Mutating a minibinder against a YdhG-like domain protein

The target is a YdhG-like domain-containing protein from Chloroflexota.

Target sequence: MRQSETMLPRKPALSIQPEDILAGHQPAVQKLAEELRTLIHKMVPEAVEKAYPHWHGIGYSHPAVGYYCAIFPHDEFVKLGFEFGVLLADPGDLLEGEGKQVRYVTIRNRRQIHSRALKNLLLAAVSLPEKREVRLSMIQGIQQAAFEK

Starting binder: MEEEIEEEIARLLFKLIYLYYKKGLSMEEMEEYIEEVAPIAELPEEAIPRVYKELFEYLFYDDEAIEEFLLEMAE

Computed backbone of the complex, before any changes:
């Protein structure tokens, strides 16, 4: 047994629940995040939910593609981050961000959670190529095309 | 003294961003890397939340100038 595994104080991180990530936020933000949690489970029943206190987020993994999205509560809104958001078709123009890989949707009200466009993004995120190397190669192709312009 | 901590934070961030884009590290894998490396780099515990904050901001809101700088340093 490696000593680093036995020395790590994992109890607080292992005991942290999604509700603990939300607890310090105003009730409206908590309600938005809870409705997003419900939507993610409904649209992607295979999703595995985990609280990430260091990131102040609630992350979601799918057996086929791995970690694919996360809920990040803020003071007056919630951000729904898509790990490979740059690869997602976004006909509703919901995705924000200018990074190389991650995109997000800023959720300020319940109507946004009920939108068909958001539901389609969630389904698209778990339909990406299963192999991480393929997804990373696709990202590099996007970066190369943008650089050459 | 403070400059040394800043330099160690910058080195850790460069490495994490590199690994994230090249190897596709998950949030959990990045946490494990930080936990292993921060003590070796002698980072004080109060610096750890800043590492996460700056990494998060780079990954989600990164400034194009910072991205260009980091990309040049990685080569």
């Amino acid at each position: 047994m490696r000593q680093s595994e036995t020395m790590l104080p994992r109890k607080p991180a292992l005991s942290i629940q999604p509700e603990d990530i939300l607890a310090g936020h105003q009730p409206a933000v908590q309600k938005l995040a809870e409705e997003l949690r419900t939507l993610i489970h409904k649209m992607v029943p295979e999703a595995v939910e985990k609280a990430y206190p260091h990131w102040h987020g609630i992350g979601y993994s799918h057996p086929a593609v791995g970690y694919y999205c996360a809920i990040f509560p803020h003071d007056e809104f919630v951000k729904l981050g898509f790990e490979f958001g740059v690869l997602l078709a976004d006909p509703g123009d919901l995705l924000e961000g200018e990074g190389k890989q991650v995109r997000y949707v800023t959720i300020r009200n319940r109507r946004q959670i009920h939108s068909r466009a958001l539901k389609n993004l969630l389904l698209a995120a778990v339909s990406l190529p299963e192999k991480r190397e393929v997804r990373l190669s696709m990202i590099q192709g996007i970066q190369q095309a943008a650089f050459e312009k | 003294m403070e400059e040394e901590i800043e330099e160690e934070i910058a080195r850790l961030l460069f490495k994490l961003i590199y690994l994230y884009y090249k190897k596709g590290l998950s949030m959990e894998e990045m946490e494990e890397y930080i936990e292993e490396v921060a003590p070796i780099a002698e980072l004080p515990e109060e610096a750890i939340p800043r590492v996460y904050k700056e990494l998060f901001e780079y990954l989600f809101y990164d400034d194009e100038a910072i991205e260009e700088f980091l990309l040049e340093m990685a080569e």

All structures and binding effects here are inferred by computation, not observed in experiments.

1. The first design makes Glu54Leu in binder helix 3, where the glutamate has no steady target contact. Computed binding goes up sharply, and this becomes the reference. Leucine makes no steady contact either, so the interface doesn't explain the gain. It may stabilize the binder's own fold.

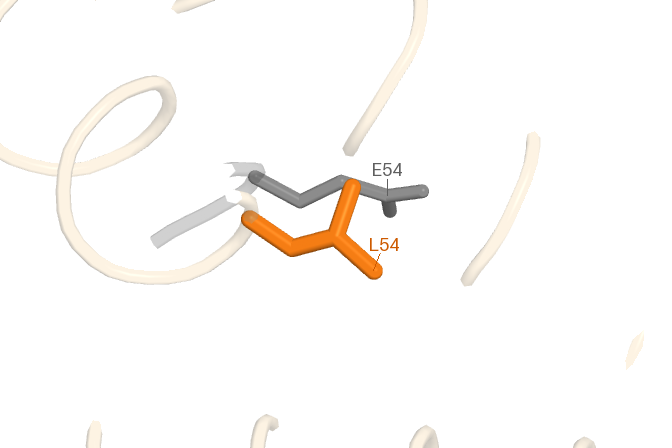
Glu54Leu, with no target residue close enough to draw; close-ups show old side chains gray, new ones orange and target residues blue. The close-ups each come from a single predicted structure, whose polar contacts are dashed; the text follows the consensus of the predictions, so the two can differ.

2. Leu25Phe and Glu29Ile replace a loop residue that grazes target Arg132 and a glutamate that forms a salt bridge with it. The prediction is essentially unchanged, so the reference stays. Phe25 reaches target Trp55 and Gln101, but the salt bridge goes, as do binder Tyr20's hydrogen bonds. Gains and losses may cancel.

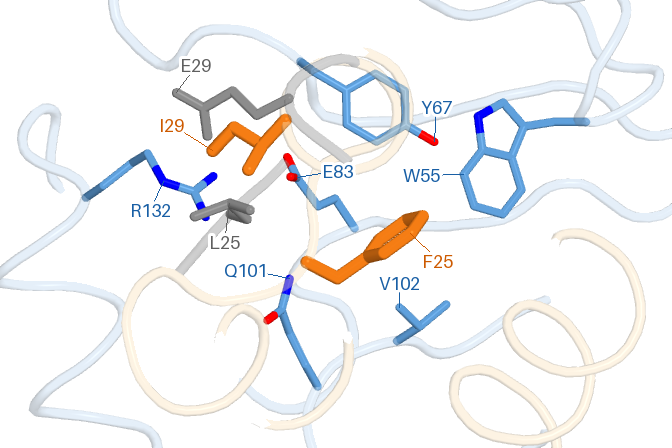
Leu25Phe and Glu29Ile near target Trp55, Gln101 and Arg132, with the old binder laid onto the new pose.

3. Next come Tyr20Ser, Tyr21Leu, Gly24Gln and Met27Ile. On the target, Tyr20 hydrogen-bonds to Glu83 and Gln101, Tyr21 rests against Lys100 and Gln101, Gly24's backbone bonds to Arg132, and Met27 touches Trp55, Tyr67 and Phe72. The calculation strongly disfavors the set and finds no reliable binding mode. Losing both tyrosine rings could matter, but no mutation is isolated.

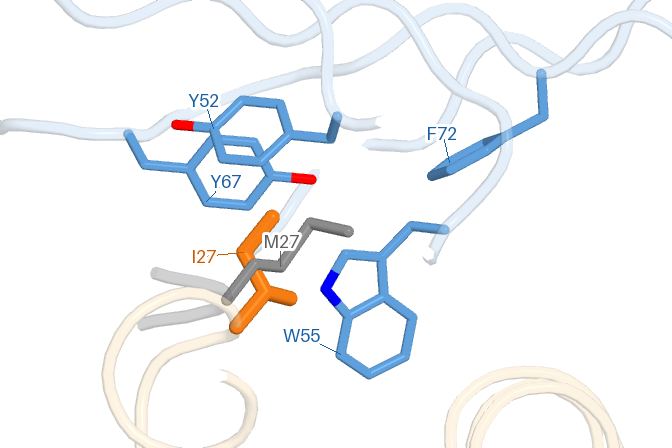
Met27Ile with target Tyr52, Trp55, Tyr67 and Phe72.

4. This design combines Glu28Arg, Glu29Lys, Tyr52Ala and Phe60Met. The glutamates pair with target Lys50 and Arg132, binder Tyr52 lies against target His54 and Trp55, and Phe60 covers target Phe72, Gly81, Val102 and Tyr104. The predicted effect is strongly negative, with no dependable placement of the binder. Plausible causes are positive charges facing positive partners, and an alanine too small to reach the target's rings.

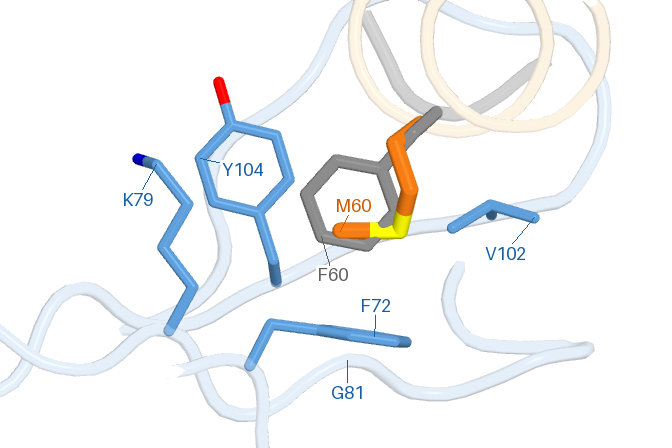
Phe60Met with target Phe72, Val102 and Tyr104.

5. Ile34Met alters a helix 2 residue with no lasting target contact. The modelled interaction gets weaker. Methionine also stays clear of the target, and the small shifts elsewhere offer no clear cause. Isoleucine may simply fit better inside the binder.

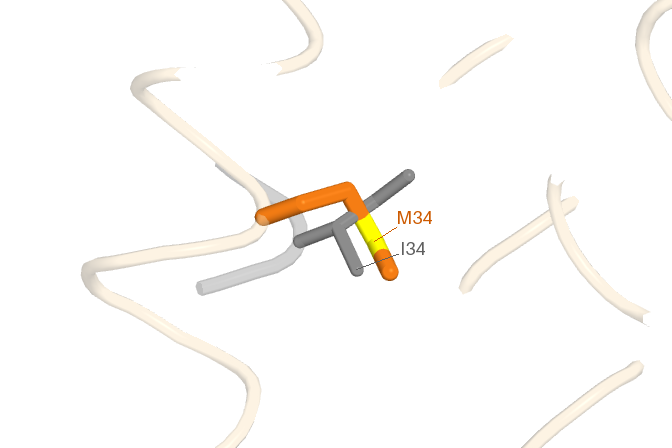
Ile34Met, with no target residue near enough to show.

6. Tyr20His, Glu29Arg, Glu35Lys and Phe60Tyr come together. The old residues respectively bond to target Glu83 and Gln101, pair with Arg132, brush His54 and cover the patch around Phe72. Computed binding goes down steeply. Tyr60 keeps the phenylalanine's contacts and Lys35 still brushes His54, but His20 only skims its partners and Arg29 has none. Binder Glu28 and Glu31 also lose their hold on target Lys50 and Trp55. These scattered losses probably add up.

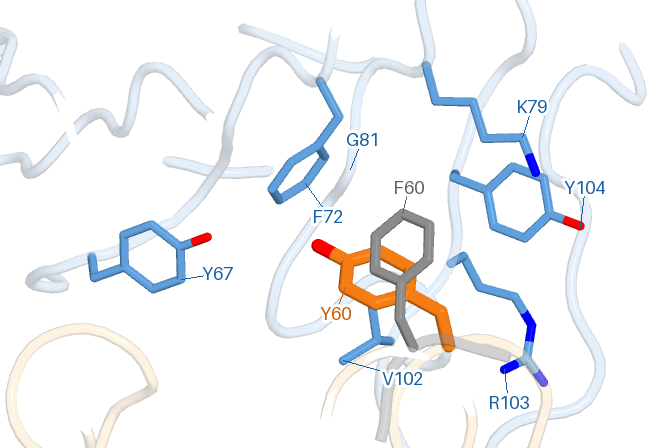
Phe60Tyr with target Phe72, Gly81, Val102 and Tyr104.

7. Ile9Val shortens a helix 1 side chain that has no steady contact with the target. The calculation is indifferent, and the reference stands. Valine makes no contact either, and one fewer carbon seems tolerable here.

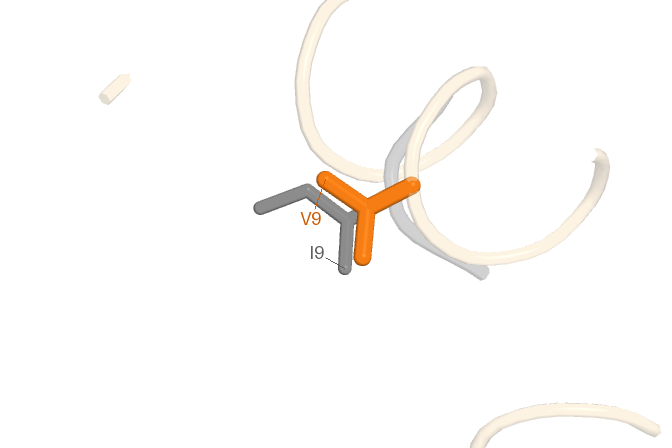
Ile9Val, with no target residue within drawing range.

8. Glu45Gln removes the charge from a loop residue lacking any stable target partner. Computed binding stays about level, and the mutation is not kept. Glutamine finds no partner either, suggesting this charge contributes little.

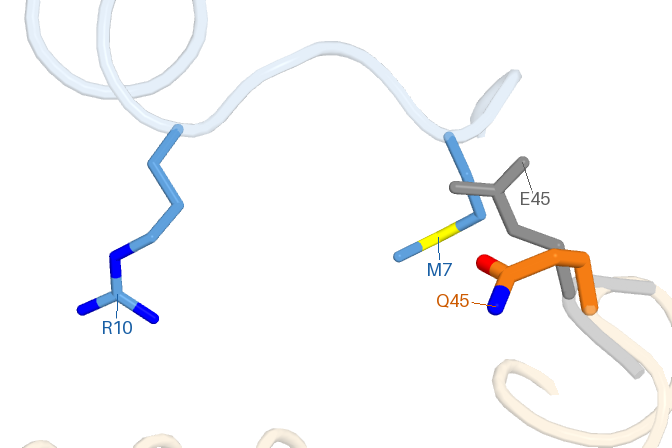
Glu45Gln near target Met7 and Arg10.

9. Here the mutations are Tyr21His, Glu35Gln, Tyr52Phe and Tyr61His. On the target, Tyr21 touches Lys100 and Gln101, Glu35 grazes His54, binder Tyr52 meets His54 and Trp55, and Tyr61 bonds to His74 and Lys79 while leaning on Tyr104. The design is predicted to bind more weakly. Positions 35 and 52 keep their contacts, but His21 retains only Lys100 and His61 only Lys79. Binder Tyr20 also loses its hydrogen bonds. Thinner coverage at these sites may be responsible.

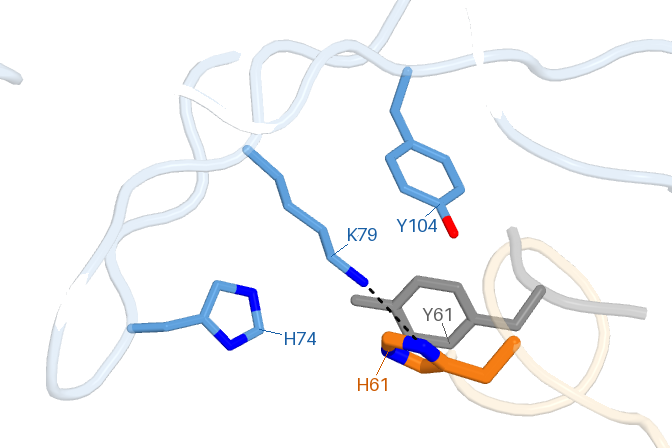
Tyr61His with target His74, Lys79 and Tyr104.

10. Glu31Phe replaces a helix 2 glutamate that lies along target His54 and Trp55 and hydrogen-bonds to the latter. It is heavily disfavored by the calculation, which no longer settles on a complex. As this mutation comes alone, position 31 clearly matters to the prediction. Phenylalanine cannot accept that hydrogen bond and may be too bulky.

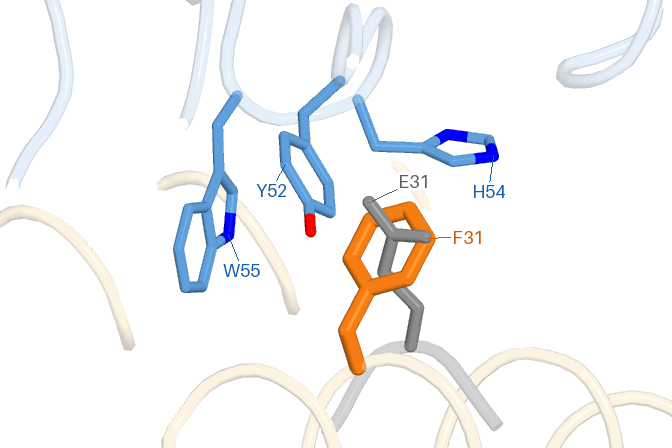
Glu31Phe with target Tyr52, His54 and Trp55.

11. Glu31Gln changes the same glutamate, alongside Phe56Arg, whose original ring sits against target Trp55 and Phe72. The modelled interaction gets much weaker, and the binder's position becomes uncertain. Glutamine has nearly the shape of glutamate, so the charge may be needed, though Arg56 could equally be at fault.

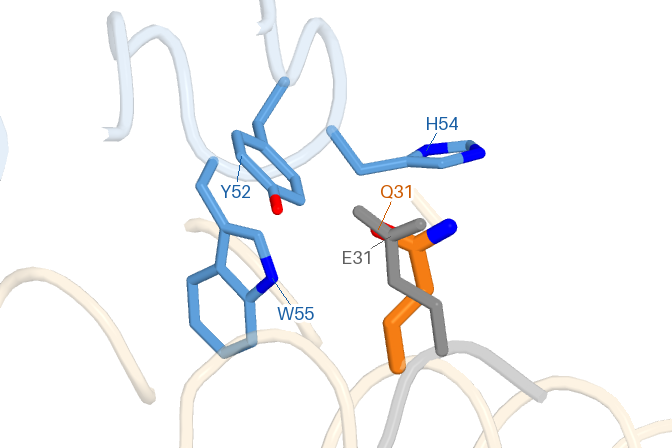
Glu31Gln with target Tyr52, His54 and Trp55.

12. Glu45Asp returns to the loop position without a steady partner, shortening the side chain but keeping its charge. The predicted effect is neutral, so Glu45 stays. Aspartate gains no contact, and this position appears tolerant of conservative changes.

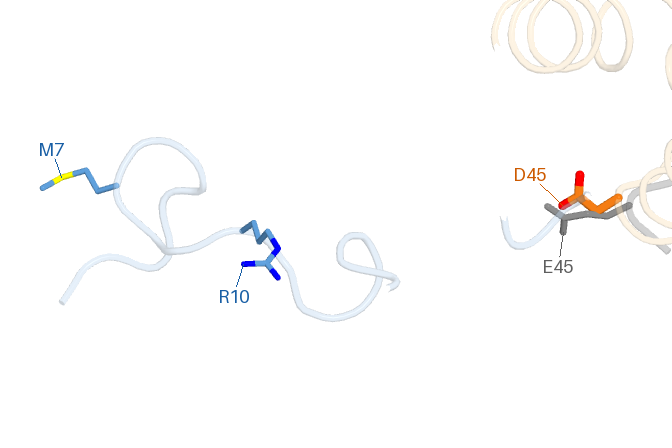
Glu45Asp near target Met7 and Arg10.

13. Glu28Asp, Glu31His, Phe56Tyr and Tyr61Val alter the residues that respectively engage target Lys50, His54 and Trp55, Trp55 and Phe72, and His74, Lys79 and Tyr104. The design is predicted to bind far more weakly, with no trustworthy arrangement of the chains. Losing Glu31 is a likely contributor, given design 10, but the other mutations cannot be cleared.

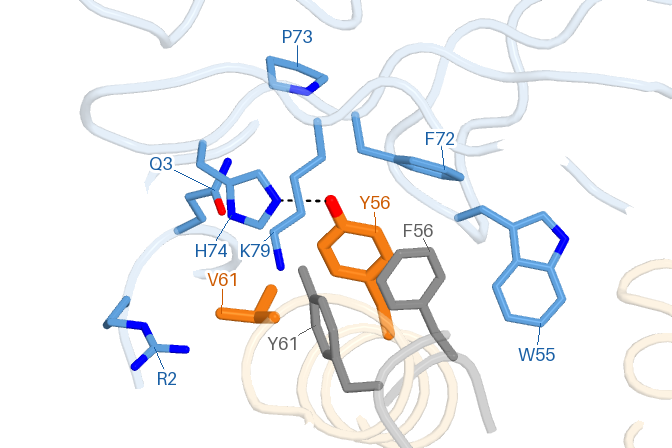
Phe56Tyr and Tyr61Val with target Trp55, Phe72, His74 and Lys79.

14. Tyr21Ala and Glu29Trp remove the ring beside target Lys100 and Gln101 and the acid paired with target Arg132. Computed binding goes down. Neither replacement holds a contact, and binder Tyr20 loses its hydrogen bonds. Design 2 tolerated losing those bonds and the salt bridge, which hints that the missing Tyr21 ring matters, although Phe25 may have compensated there.

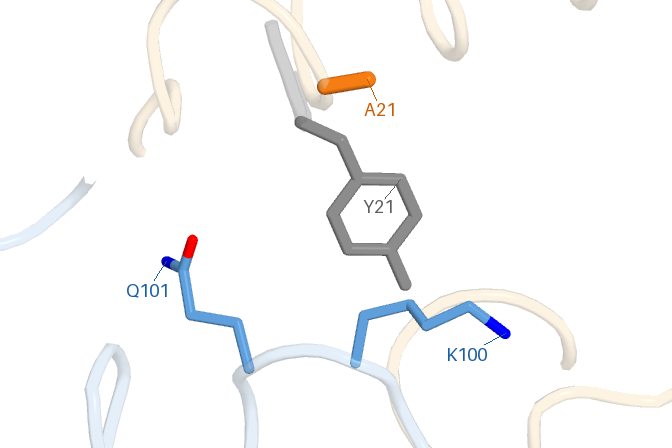
Tyr21Ala with target Lys100 and Gln101.

15. Tyr20Asn, Gly24Met, Phe60Asn and Tyr61His change the tyrosine bonded to target Glu83 and Gln101, the glycine bonded to target Arg132, and both rings touching target Tyr104. The predicted effect is very negative, and no convincing complex emerges. Asparagine probably suits the nonpolar patch under position 60 poorly, and the loop may need glycine's flexibility, but these effects cannot be separated.

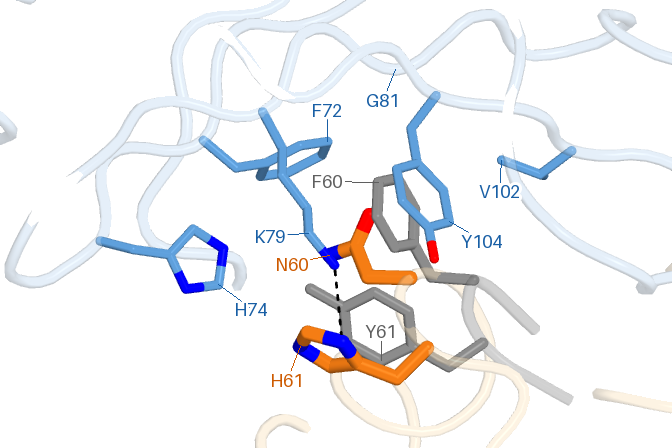
Phe60Asn and Tyr61His with target Phe72, His74, Lys79 and Tyr104.

16. Phe56Lys and Phe60Met replace two helix 3 rings, one against target Trp55 and Phe72, the other over target Phe72, Gly81, Val102 and Tyr104. The pair is favored by the calculation and becomes the reference. Lys56 keeps both contacts and adds a hydrogen bond to Trp55's backbone, while Met60 still touches Phe72 and Tyr104. Lysine likely fits because its carbon chain can lie along rings while its amine reaches a carbonyl. Neither mutation earns sole credit, but the drop in design 4 now looks attributable to Phe60Met's companions.

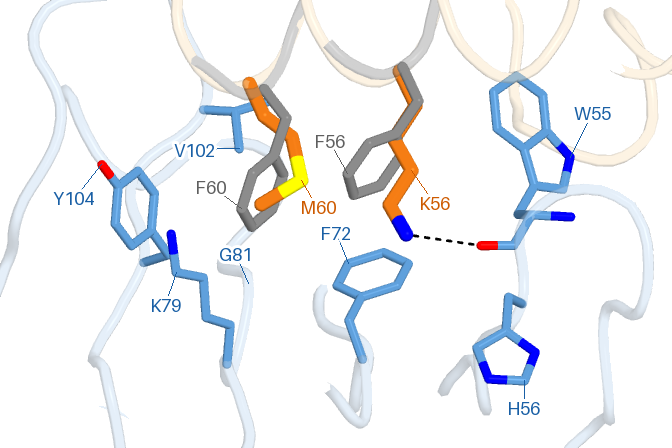
Phe56Lys and Phe60Met with target Trp55, Phe72, Val102 and Tyr104.

17. This design adds Met27Gly, Tyr52Met, Tyr61Asp and Asp63Pro. Met27 touches target Tyr52, Trp55 and Tyr67, binder Tyr52 meets target His54 and Trp55, Tyr61 engages target Lys79 and Tyr104, and Asp63 has no steady partner. It is predicted to bind more tightly, and all four are kept. Gly27's backbone bonds to target Trp55 and Glu83, and Met52 preserves the tyrosine's contacts. Asp61 forms a salt bridge with Lys79 and a hydrogen bond to Tyr104, while Pro63 rests against target Glu98. Binder Glu31 now bonds to the backbone of His54 and Trp55. Glycine may let helix 2 settle closer, though the gain belongs to the set.

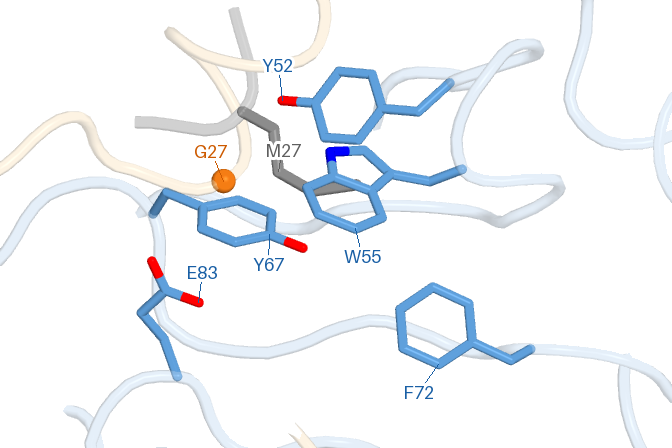
Met27Gly with target Tyr52, Trp55, Tyr67, Phe72 and Glu83.

Design 17 is the best overall, with a confidently modelled interface and far stronger predicted binding than the start. It carries Met27Gly, Tyr52Met, Glu54Leu, Phe56Lys, Phe60Met, Tyr61Asp and Asp63Pro.

Final binder: MEEEIEEEIARLLFKLIYLYYKKGLSGEEMEEYIEEVAPIAELPEEAIPRVMKLLKEYLMDDPEAIEEFLLEMAE

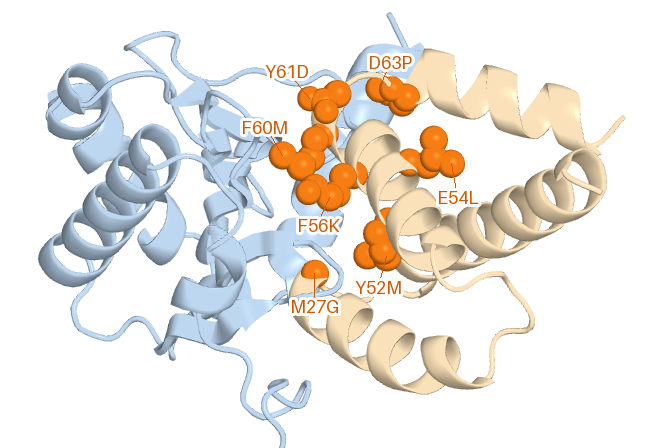
The final complex, with the target pale blue, the binder pale orange and side chains differing from the start as orange spheres.

The predictions favor a binder that surrounds target His54 and Trp55. Glu31 supplies hydrogen bonds, Met30, Met52, Leu55 and Leu59 supply nonpolar surface, and Lys56 offers both. Position 60 suits a sizable nonpolar side chain over target Phe72, Val102 and Tyr104. Acids at 28 and 61 complement target Lys50 and Lys79, while tyrosines at 20 and 21 cover target Glu83, Lys100 and Gln101. Glycines at 24 and 27 make backbone hydrogen bonds. Away from the interface, the calculation prefers Leu54 and Ile34.

The main thing to avoid is replacing Glu31, since every design that does so loses heavily in predicted binding. Shrinking Tyr20 or Tyr21, enlarging Gly24 and placing positive charges at 28 or 29 also look unfavorable, though those mutations appear only in combinations.